Interface mutations in a minibinder against a Rieske domain-containing protein

The target was a Rieske domain-containing protein from Pseudomonadota, with the sequence: MAIHDAGKADELAIGERKLLKLNGEKILLFRLESGYHAVQANCTHLMMPLKKGKLLDGKTLQCPIHRAEFDVASGEVIKWANFPPGIQALNIVRKEKCLKTYAVSVEDGQLSVEV

The starting minibinder had the sequence: SEREELLEEQKKFLPIMVKAGRELLRWLKKKGASAEEMLRAIERGRKFFLFQAKYSFEKEIEDPEEEKRALKELEKAYDKEVMPKLRKKIKELQ

Here is the predicted structure of the unmutated complex.
Amino acid sequence: MAIHDAGKADELAIGERKLLKLNGEKILLFRLESGYHAVQANCTHLMMPLKKGKLLDGKTLQCPIHRAEFDVASGEVIKWANFPPGIQALNIVRKEKCLKTYAVSVEDGQLSVEV
Amino acid sequence: SEREELLEEQKKFLPIMVKAGRELLRWLKKKGASAEEMLRAIERGRKFFLFQAKYSFEKEIEDPEEEKRALKELEKAYDKEVMPKLRKKIKELQ
């Protein structure tokens, strides 16, 4: 585990995100009302990129392809993959899995992510 | 390379697509689907799998020619490793 510089805290407005590549891992860093949070950038269902996913109610990230929903702060599954119709057959063999989260800290206006 | 990693990640899902496809076909049989309806369903599944892979490759691969090659390679792998097994399952369910 190592601490990585993740840029300046004030470059993100609330509701915004940025994609980082740290120690070979793709990470989405979010600024929410609750603070700064970091999650893996690919959906645990079939590894679809989440960068363009909708942020529902300012806290829940929805996969743009299969519509799995994850709480950004905790990485927990809110709703598993539910699109397209018939996806239920795939879900017999692809069970729910939370997103990996990464510790984020702010010190003197600078963001750091532990990877 | 990044192209090779993304392609291999998608290829890891091919056995899963076989299993999922068989479950879909069993369900369709219980619903009274014809062989023709089952064939259309697995073709729709193929198209959607390739659509989602293209979406991933477009976002992750900068070189358009590398993207096209990766997608063609995946399409060939799907047609070799998934579709024949699902067609066989359709025949078994008749």
């Amino acid at each position: 585990m190592a601490i990585h510089d993740a840029g300046k805290a004030d470059e993100l407005a609330i509701g915004e995100r940025k994609l980082l590549k740290l120690n070979g891992e793709k990470i989405l860093l979010f600024r929410l009302e609750s603070g700064y949070h970091a999650v893996q950038a690919n959906c645990t269902h079939l590894m679809m990129p989440l960068k363009k996913g909708k942020l529902l109610d300012g806290k829940t990230l929805q996969c743009p392809i299969h519509r799995a929903e994850f709480d950004v702060a905790s990485g927990e599954v809110i709703k598993w993959a539910n699109f397209p119709p018939g996806i239920q057959a795939l879900n017999i063999v692809r069970k729910e899995k939370c997103l990996k989260t990464y510790a984020v800290s702010v010190e003197d206006g600078q963001l750091s992510v532990e990877v | 390379s990044e192209r090779e990693e993304l392609l291999e990640e998608q290829k890891k899902f091919l056995p899963i697509m076989v299993k999922a496809g068989r479950e879909l076909l069993r369900w369709l049989k219980k619903k009274g689907a014809s062989a023709e309806e089952m064939l259309r369903a697995i073709e729709r599944g193929r198209k959607f799998f390739l659509f989602q892979a293209k979406y991933s490759f477009e976002k992750e691969i900068e070189d358009p020619e590398e993207e096209k090659r990766a997608l063609k390679e995946l399409e060939k792998a799907y047609d070799k490793e998934v579709m024949p097994k699902l067609r066989k399952k359709i025949k078994e369910l008749q």

Every judgement of binding came from a predicted interface, so structures and outcomes alike were computed rather than measured.

1. The mutation p.Ala20Ile enlarged an alanine in the binder's first helix that lay against target Leu90. The variant was predicted to underperform the starting design, which remained the baseline. It could not be placed reliably on the target, possibly because a branched side chain needed more room than the site offered.

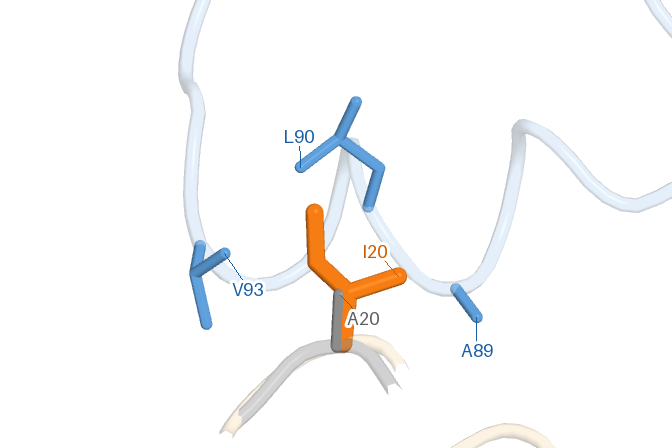
The p.Ala20Ile variant laid onto the earlier design's pose, with the old side chain gray, the new one orange, and target Ala89, Leu90 and Val93 blue. Dashes in these pictures mark polar contacts in a single prediction; some don't hold up in repeat predictions, and the text doesn't count them.

2. In p.Leu6Tyr + p.Lys59Glu, the first-helix leucine had no stable partner, while the second-helix lysine touched target Pro49. The pair was computed to be strongly favorable and became the baseline. Binder Tyr6 grazed target Lys26, Glu59 added a salt bridge to target Lys52, and binder Tyr55 gained a hydrogen bond to the backbone of target Pro49. Either the larger aromatic group or the charge reversal could have helped; this trial did not separate them.

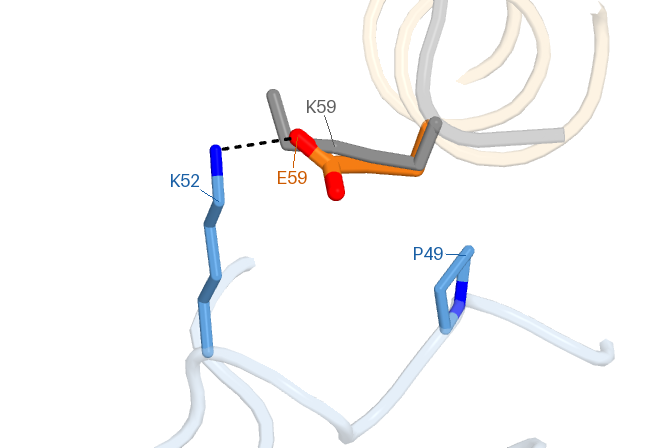
The p.Lys59Glu site with target Pro49 and Lys52.

3. The pair p.Phe51His + p.Glu60Arg altered the second helix, where Phe51 touched target Ile65 and Glu60 engaged target Lys26 by a salt bridge, Asn42 by a hydrogen bond and Pro49 by packing. Predicted affinity worsened, and the baseline stood. His51 scarcely reached target Ile65, while Arg60, despite a hydrogen bond to the backbone of target Met47, brought positive charge near target Lys26. Repulsion and reduced packing were both plausible causes.

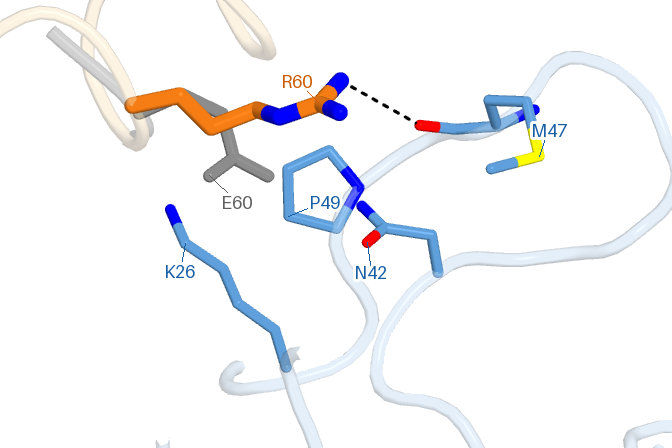
The p.Glu60Arg site with target Lys26, Asn42, Met47 and Pro49.

4. Also in the second helix, p.Phe48Ala + p.Gln52Arg replaced a ring nestled against target Ile65, Phe83 and Pro84, and a glutamine that touched target Met48 and hydrogen-bonded to target His66. The pair appeared highly detrimental to predicted binding and was dropped. No reliable bound arrangement emerged. Lost hydrophobic surface, a bulky new charge, or both may have been responsible.

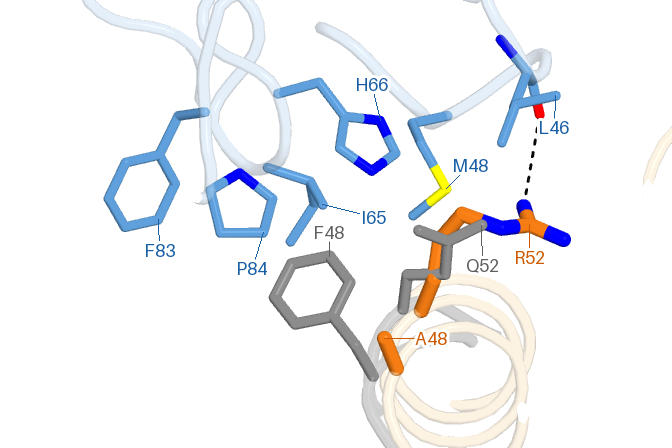
The p.Phe48Ala + p.Gln52Arg sites with target Leu46, Met48, Ile65, His66, Phe83 and Pro84.

5. The mutation p.Gln52Ala shortened the same glutamine beside target Met48 and His66. This binder was predicted to outbind the baseline and replaced it. Ala52 gave up the hydrogen bond but still touched target Met48. Binder Glu9 and Ser56 gained contacts with target Met47 and Pro49, respectively, and binder Gln10 hydrogen-bonded to the backbone of target Leu46, although binder Ile16 lost its packing against target Arg94. A smaller residue probably let the helices settle more snugly.

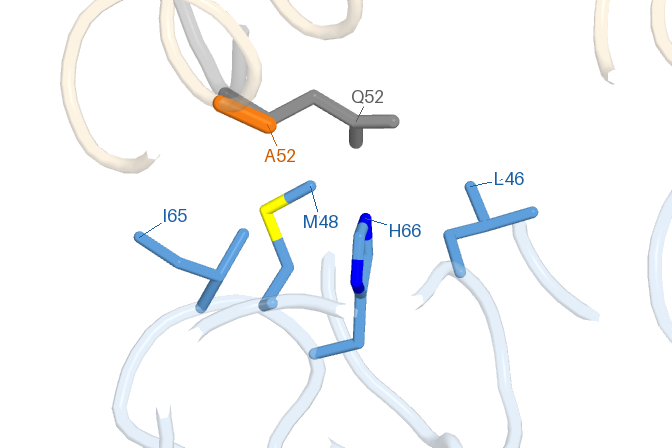
The p.Gln52Ala site with target Leu46, Met48, Ile65 and His66.

6. In the first helix, p.Phe13Gln removed a ring resting on target Leu46, Met47 and Arg94. Its computed effect was unfavorable, and it was not retained. Gln13 touched target Leu46 and hydrogen-bonded to target Arg94 but no longer reached target Met47, and binder Gln10 lost its hydrogen bond. A polar contact apparently could not replace broad aromatic packing.

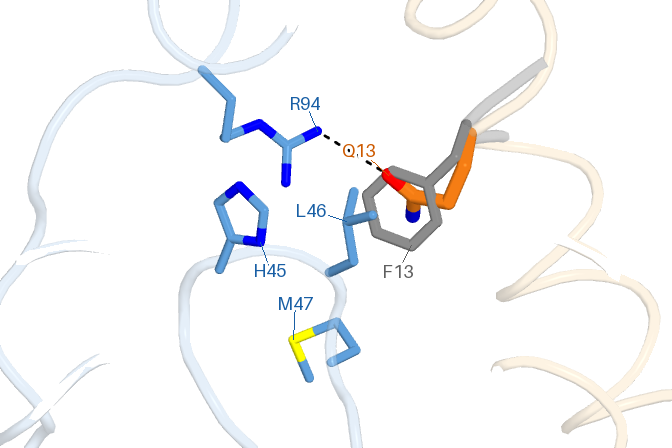
The p.Phe13Gln site with target His45, Leu46, Met47 and Arg94.

7. The mutation p.Ile16Asp replaced a first-helix isoleucine that only brushed target Leu90, Val93 and Arg94. Predicted affinity improved, and the variant became the baseline. Asp16 lay against target Val93 and formed a salt bridge with target Arg94. The charges were complementary, but the benefit may simply have come from a smaller, polar residue beside the arginine.

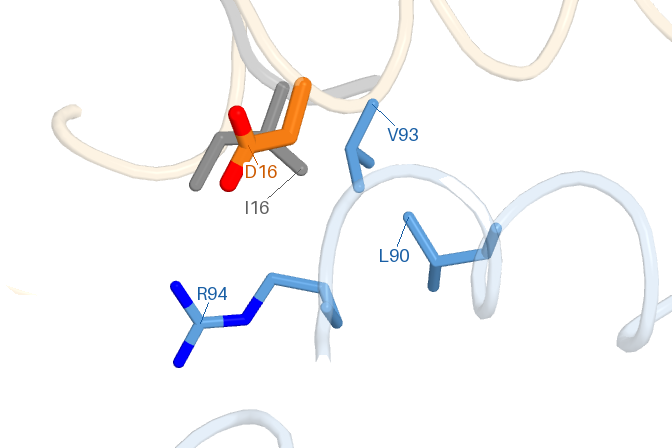
The p.Ile16Asp site with target Leu90, Val93 and Arg94.

8. The pair p.Glu9Gln + p.Glu23Ile exchanged first-helix glutamates that touched target Met47 and Ile92, respectively. It appeared beneficial to modelled binding and was carried forward. Gln9 kept its contact, Ile23 spanned target Ala89 and Ile92, and binder Trp27 now met target Gln88, Ala89 and Ile92. Removing charge beside nonpolar surfaces plausibly helped, although neither mutation was tested alone.

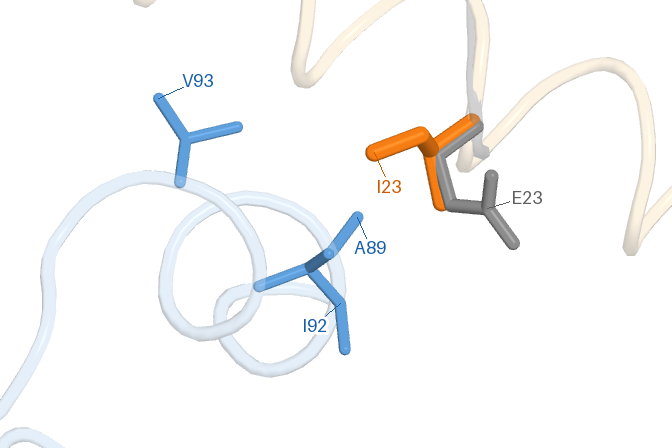
The p.Glu23Ile site with target Ala89, Ile92 and Val93.

9. In p.Ala20Leu + p.Glu59Leu, leucines replaced the alanine against target Leu90 and the glutamate against target Pro49 and Lys52. This binder was predicted to fall far short of the baseline and was discarded. Leu20 reached target Ala89 and Leu90, and Leu59 touched target Pro49, Lys51 and Lys52 without a salt bridge. Binder Asp16 lost target Arg94, and binder Ile23 lost target Ile92. Together with trial 1, this suggested that bulk at position 20 displaced the first helix, though Leu59 may also have contributed.

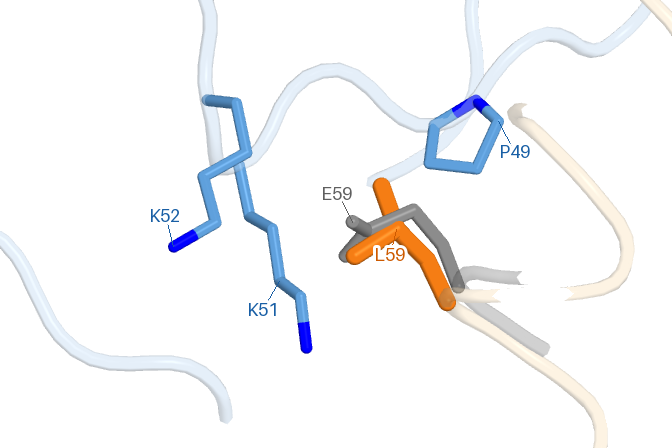
The p.Glu59Leu site with target Pro49, Lys51 and Lys52.

10. The mutation p.Phe48Val shrank the second-helix residue spanning target Ile65, Phe83 and Pro84. The prediction was unfavorable, so phenylalanine stayed. Val48 reached only target Pro84, suggesting that this patch required reach as well as hydrophobicity.

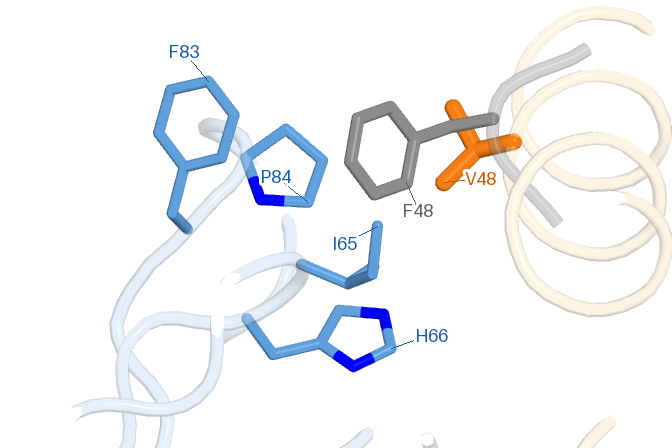
The p.Phe48Val site with target Ile65, His66, Phe83 and Pro84.

11. In the first helix, p.Leu24Phe enlarged a leucine that grazed target Ala89. Predicted affinity was roughly maintained, and the baseline was kept. Phe24 rested on target Gly86 and Ala89, but these small residues perhaps offered too little surface to matter.

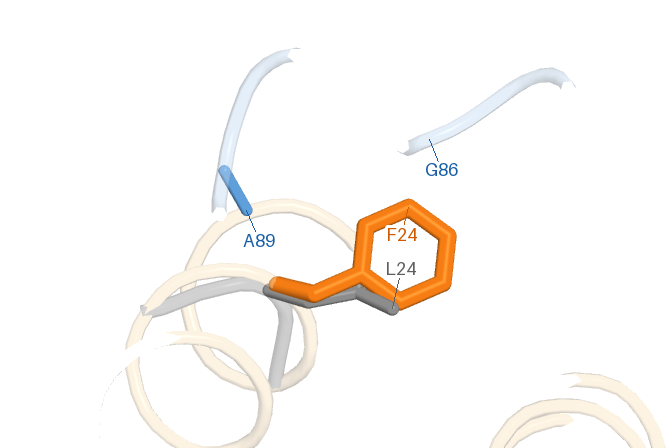
The p.Leu24Phe site with target Gly86 and Ala89.

12. The mutation p.Met17Thr shortened a first-helix side chain lying on target Leu90. It appeared largely inconsequential for predicted binding and was not adopted. Thr17 had no persistent target contact, which implied that the methionine's packing contributed little.

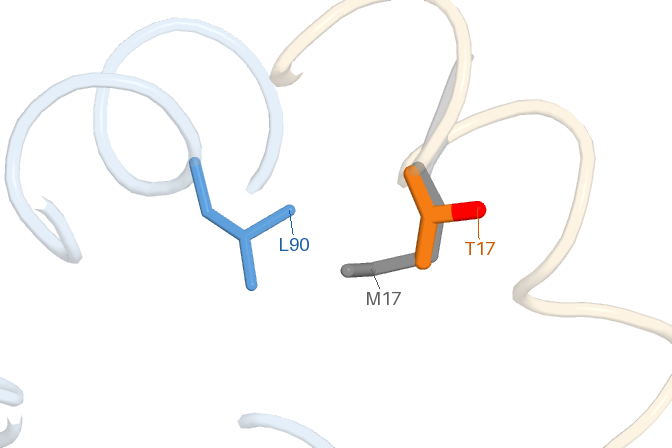
The p.Met17Thr site with target Leu90.

13. The mutation p.Glu59Ser removed the glutamate that touched target Pro49 and paired with target Lys52. The variant was predicted to roughly match the baseline, which stood. Ser59 kept only the proline contact, while binder Tyr55 gained one with target Met48. The salt bridge therefore seemed dispensable.

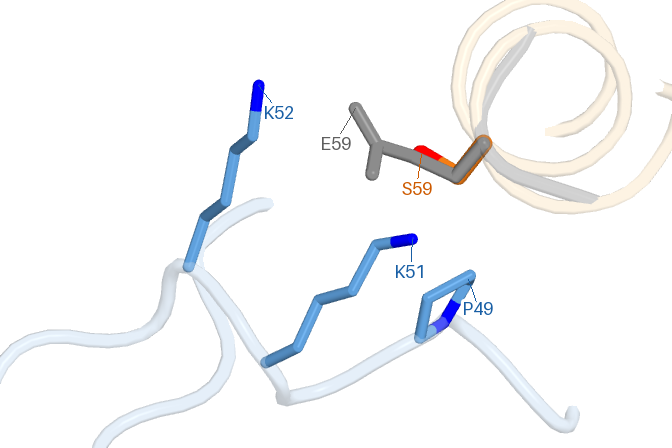
The p.Glu59Ser site with target Pro49, Lys51 and Lys52.

14. In p.Asp16Ser, serine replaced the aspartate touching target Val93 and salt-bridged to target Arg94. There was little computed effect, and aspartate was retained. Ser16 only skimmed target Leu90, Val93 and Arg94, so the gain in trial 7 probably owed more to replacing isoleucine with a small polar residue than to charge pairing.

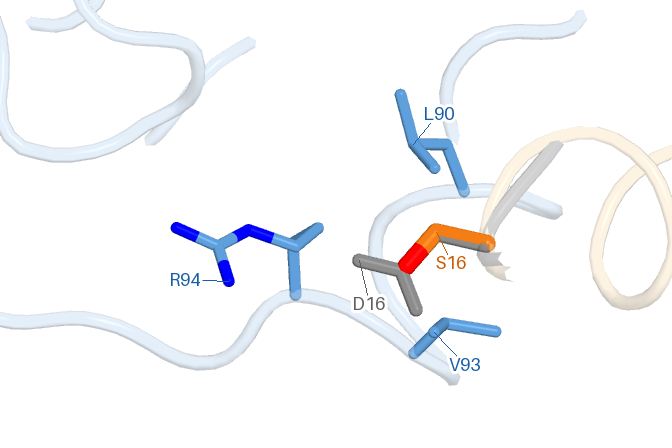
The p.Asp16Ser site with target Leu90, Val93 and Arg94.

15. The mutation p.Glu59Lys restored the starting residue in place of the glutamate contacting target Pro49 and Lys52. Predicted affinity held about level, leaving the baseline unchanged. Lys59 touched only target Pro49. This pointed toward Tyr6 as the source of the gain in trial 2, although the background had since changed and the tyrosine's light contact there did not explain so large an effect.

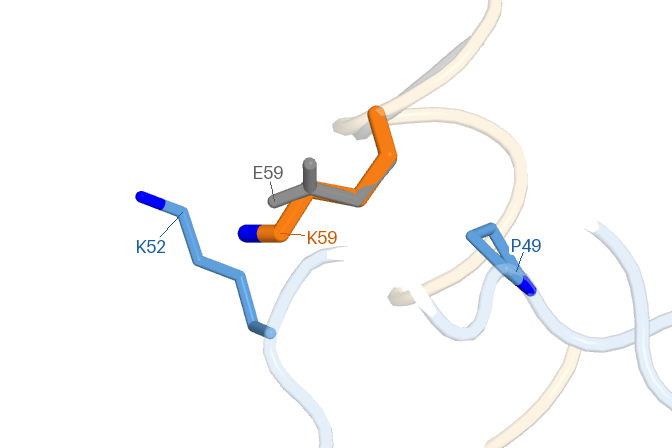
The p.Glu59Lys site with target Pro49 and Lys52.

16. The mutation p.Ala52Arg lengthened the second-helix residue facing target Met48. It appeared severely detrimental to predicted binding and was rejected. Arg52 touched target Leu46 and Met48 and hydrogen-bonded to that leucine's backbone, while binder Gln10 lost its own bond there. As alanine had also surpassed glutamine, the site probably had little room for a long polar side chain.

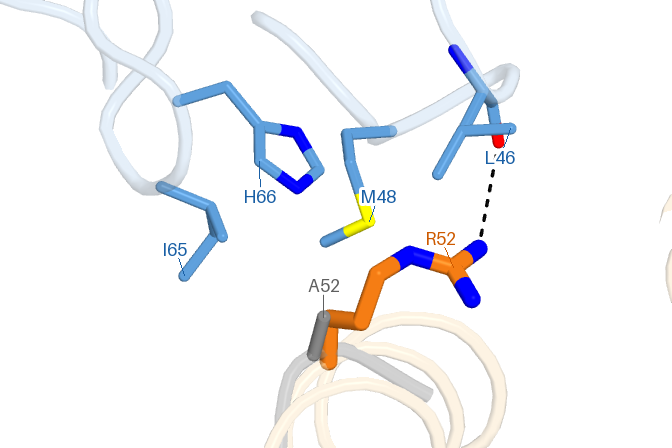
The p.Ala52Arg site with target Leu46, Met48, Ile65 and His66.

17. The pair p.Gln9Met + p.Lys19Leu replaced first-helix residues touching target Met47 and Val93, respectively. This binder was predicted to perform much like the baseline and was not carried forward. Both new residues kept the same partners, suggesting that extra hydrophobicity offered no net benefit here.

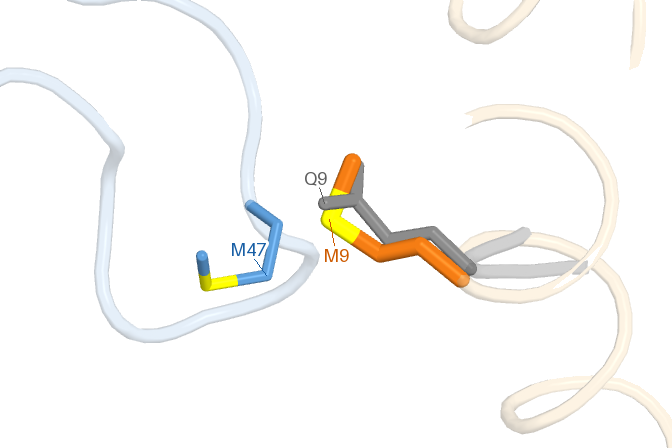
The p.Gln9Met site with target Met47.

The best design overall was that of trial 8, carrying p.Leu6Tyr + p.Glu9Gln + p.Ile16Asp + p.Glu23Ile + p.Gln52Ala + p.Lys59Glu. It was predicted to bind far better than the starting design, with a confidently modelled interface.

Its sequence was: SEREEYLEQQKKFLPDMVKAGRILLRWLKKKGASAEEMLRAIERGRKFFLFAAKYSFEEEIEDPEEEKRALKELEKAYDKEVMPKLRKKIKELQ

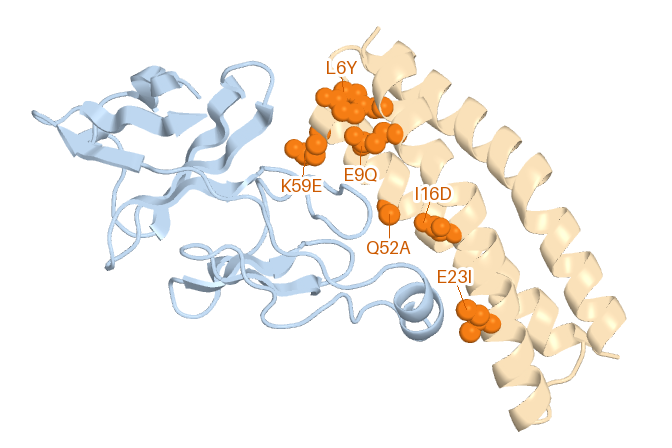
The whole final complex, with the target pale blue, the binder pale orange, and side chains differing from the start as orange spheres.

Overall, the predictions favored large aromatic residues at binder position 13, against target Leu46 and Met47, and position 48, against target Ile65, Phe83 and Pro84. They favored alanine at binder positions 20 and 52, facing target Leu90 and Met48, and a small polar residue at position 16, beside target Arg94. Paired mutations gave less direct support to binder Tyr6 and Glu60 near target Lys26, Phe51 against target Ile65, an uncharged residue at position 9, and Ile23, which joined binder Trp27 on the target helix bearing Ala89 and Ile92.

Binder positions 17 and 24 tolerated the substitutions tried, and the salt bridges from positions 16 and 59 each seemed optional. The changes to avoid, according to the predictions, were bulk at binder positions 20 and 52, smaller or polar replacements for the rings at 13 and 48, and probably positive charge at 60.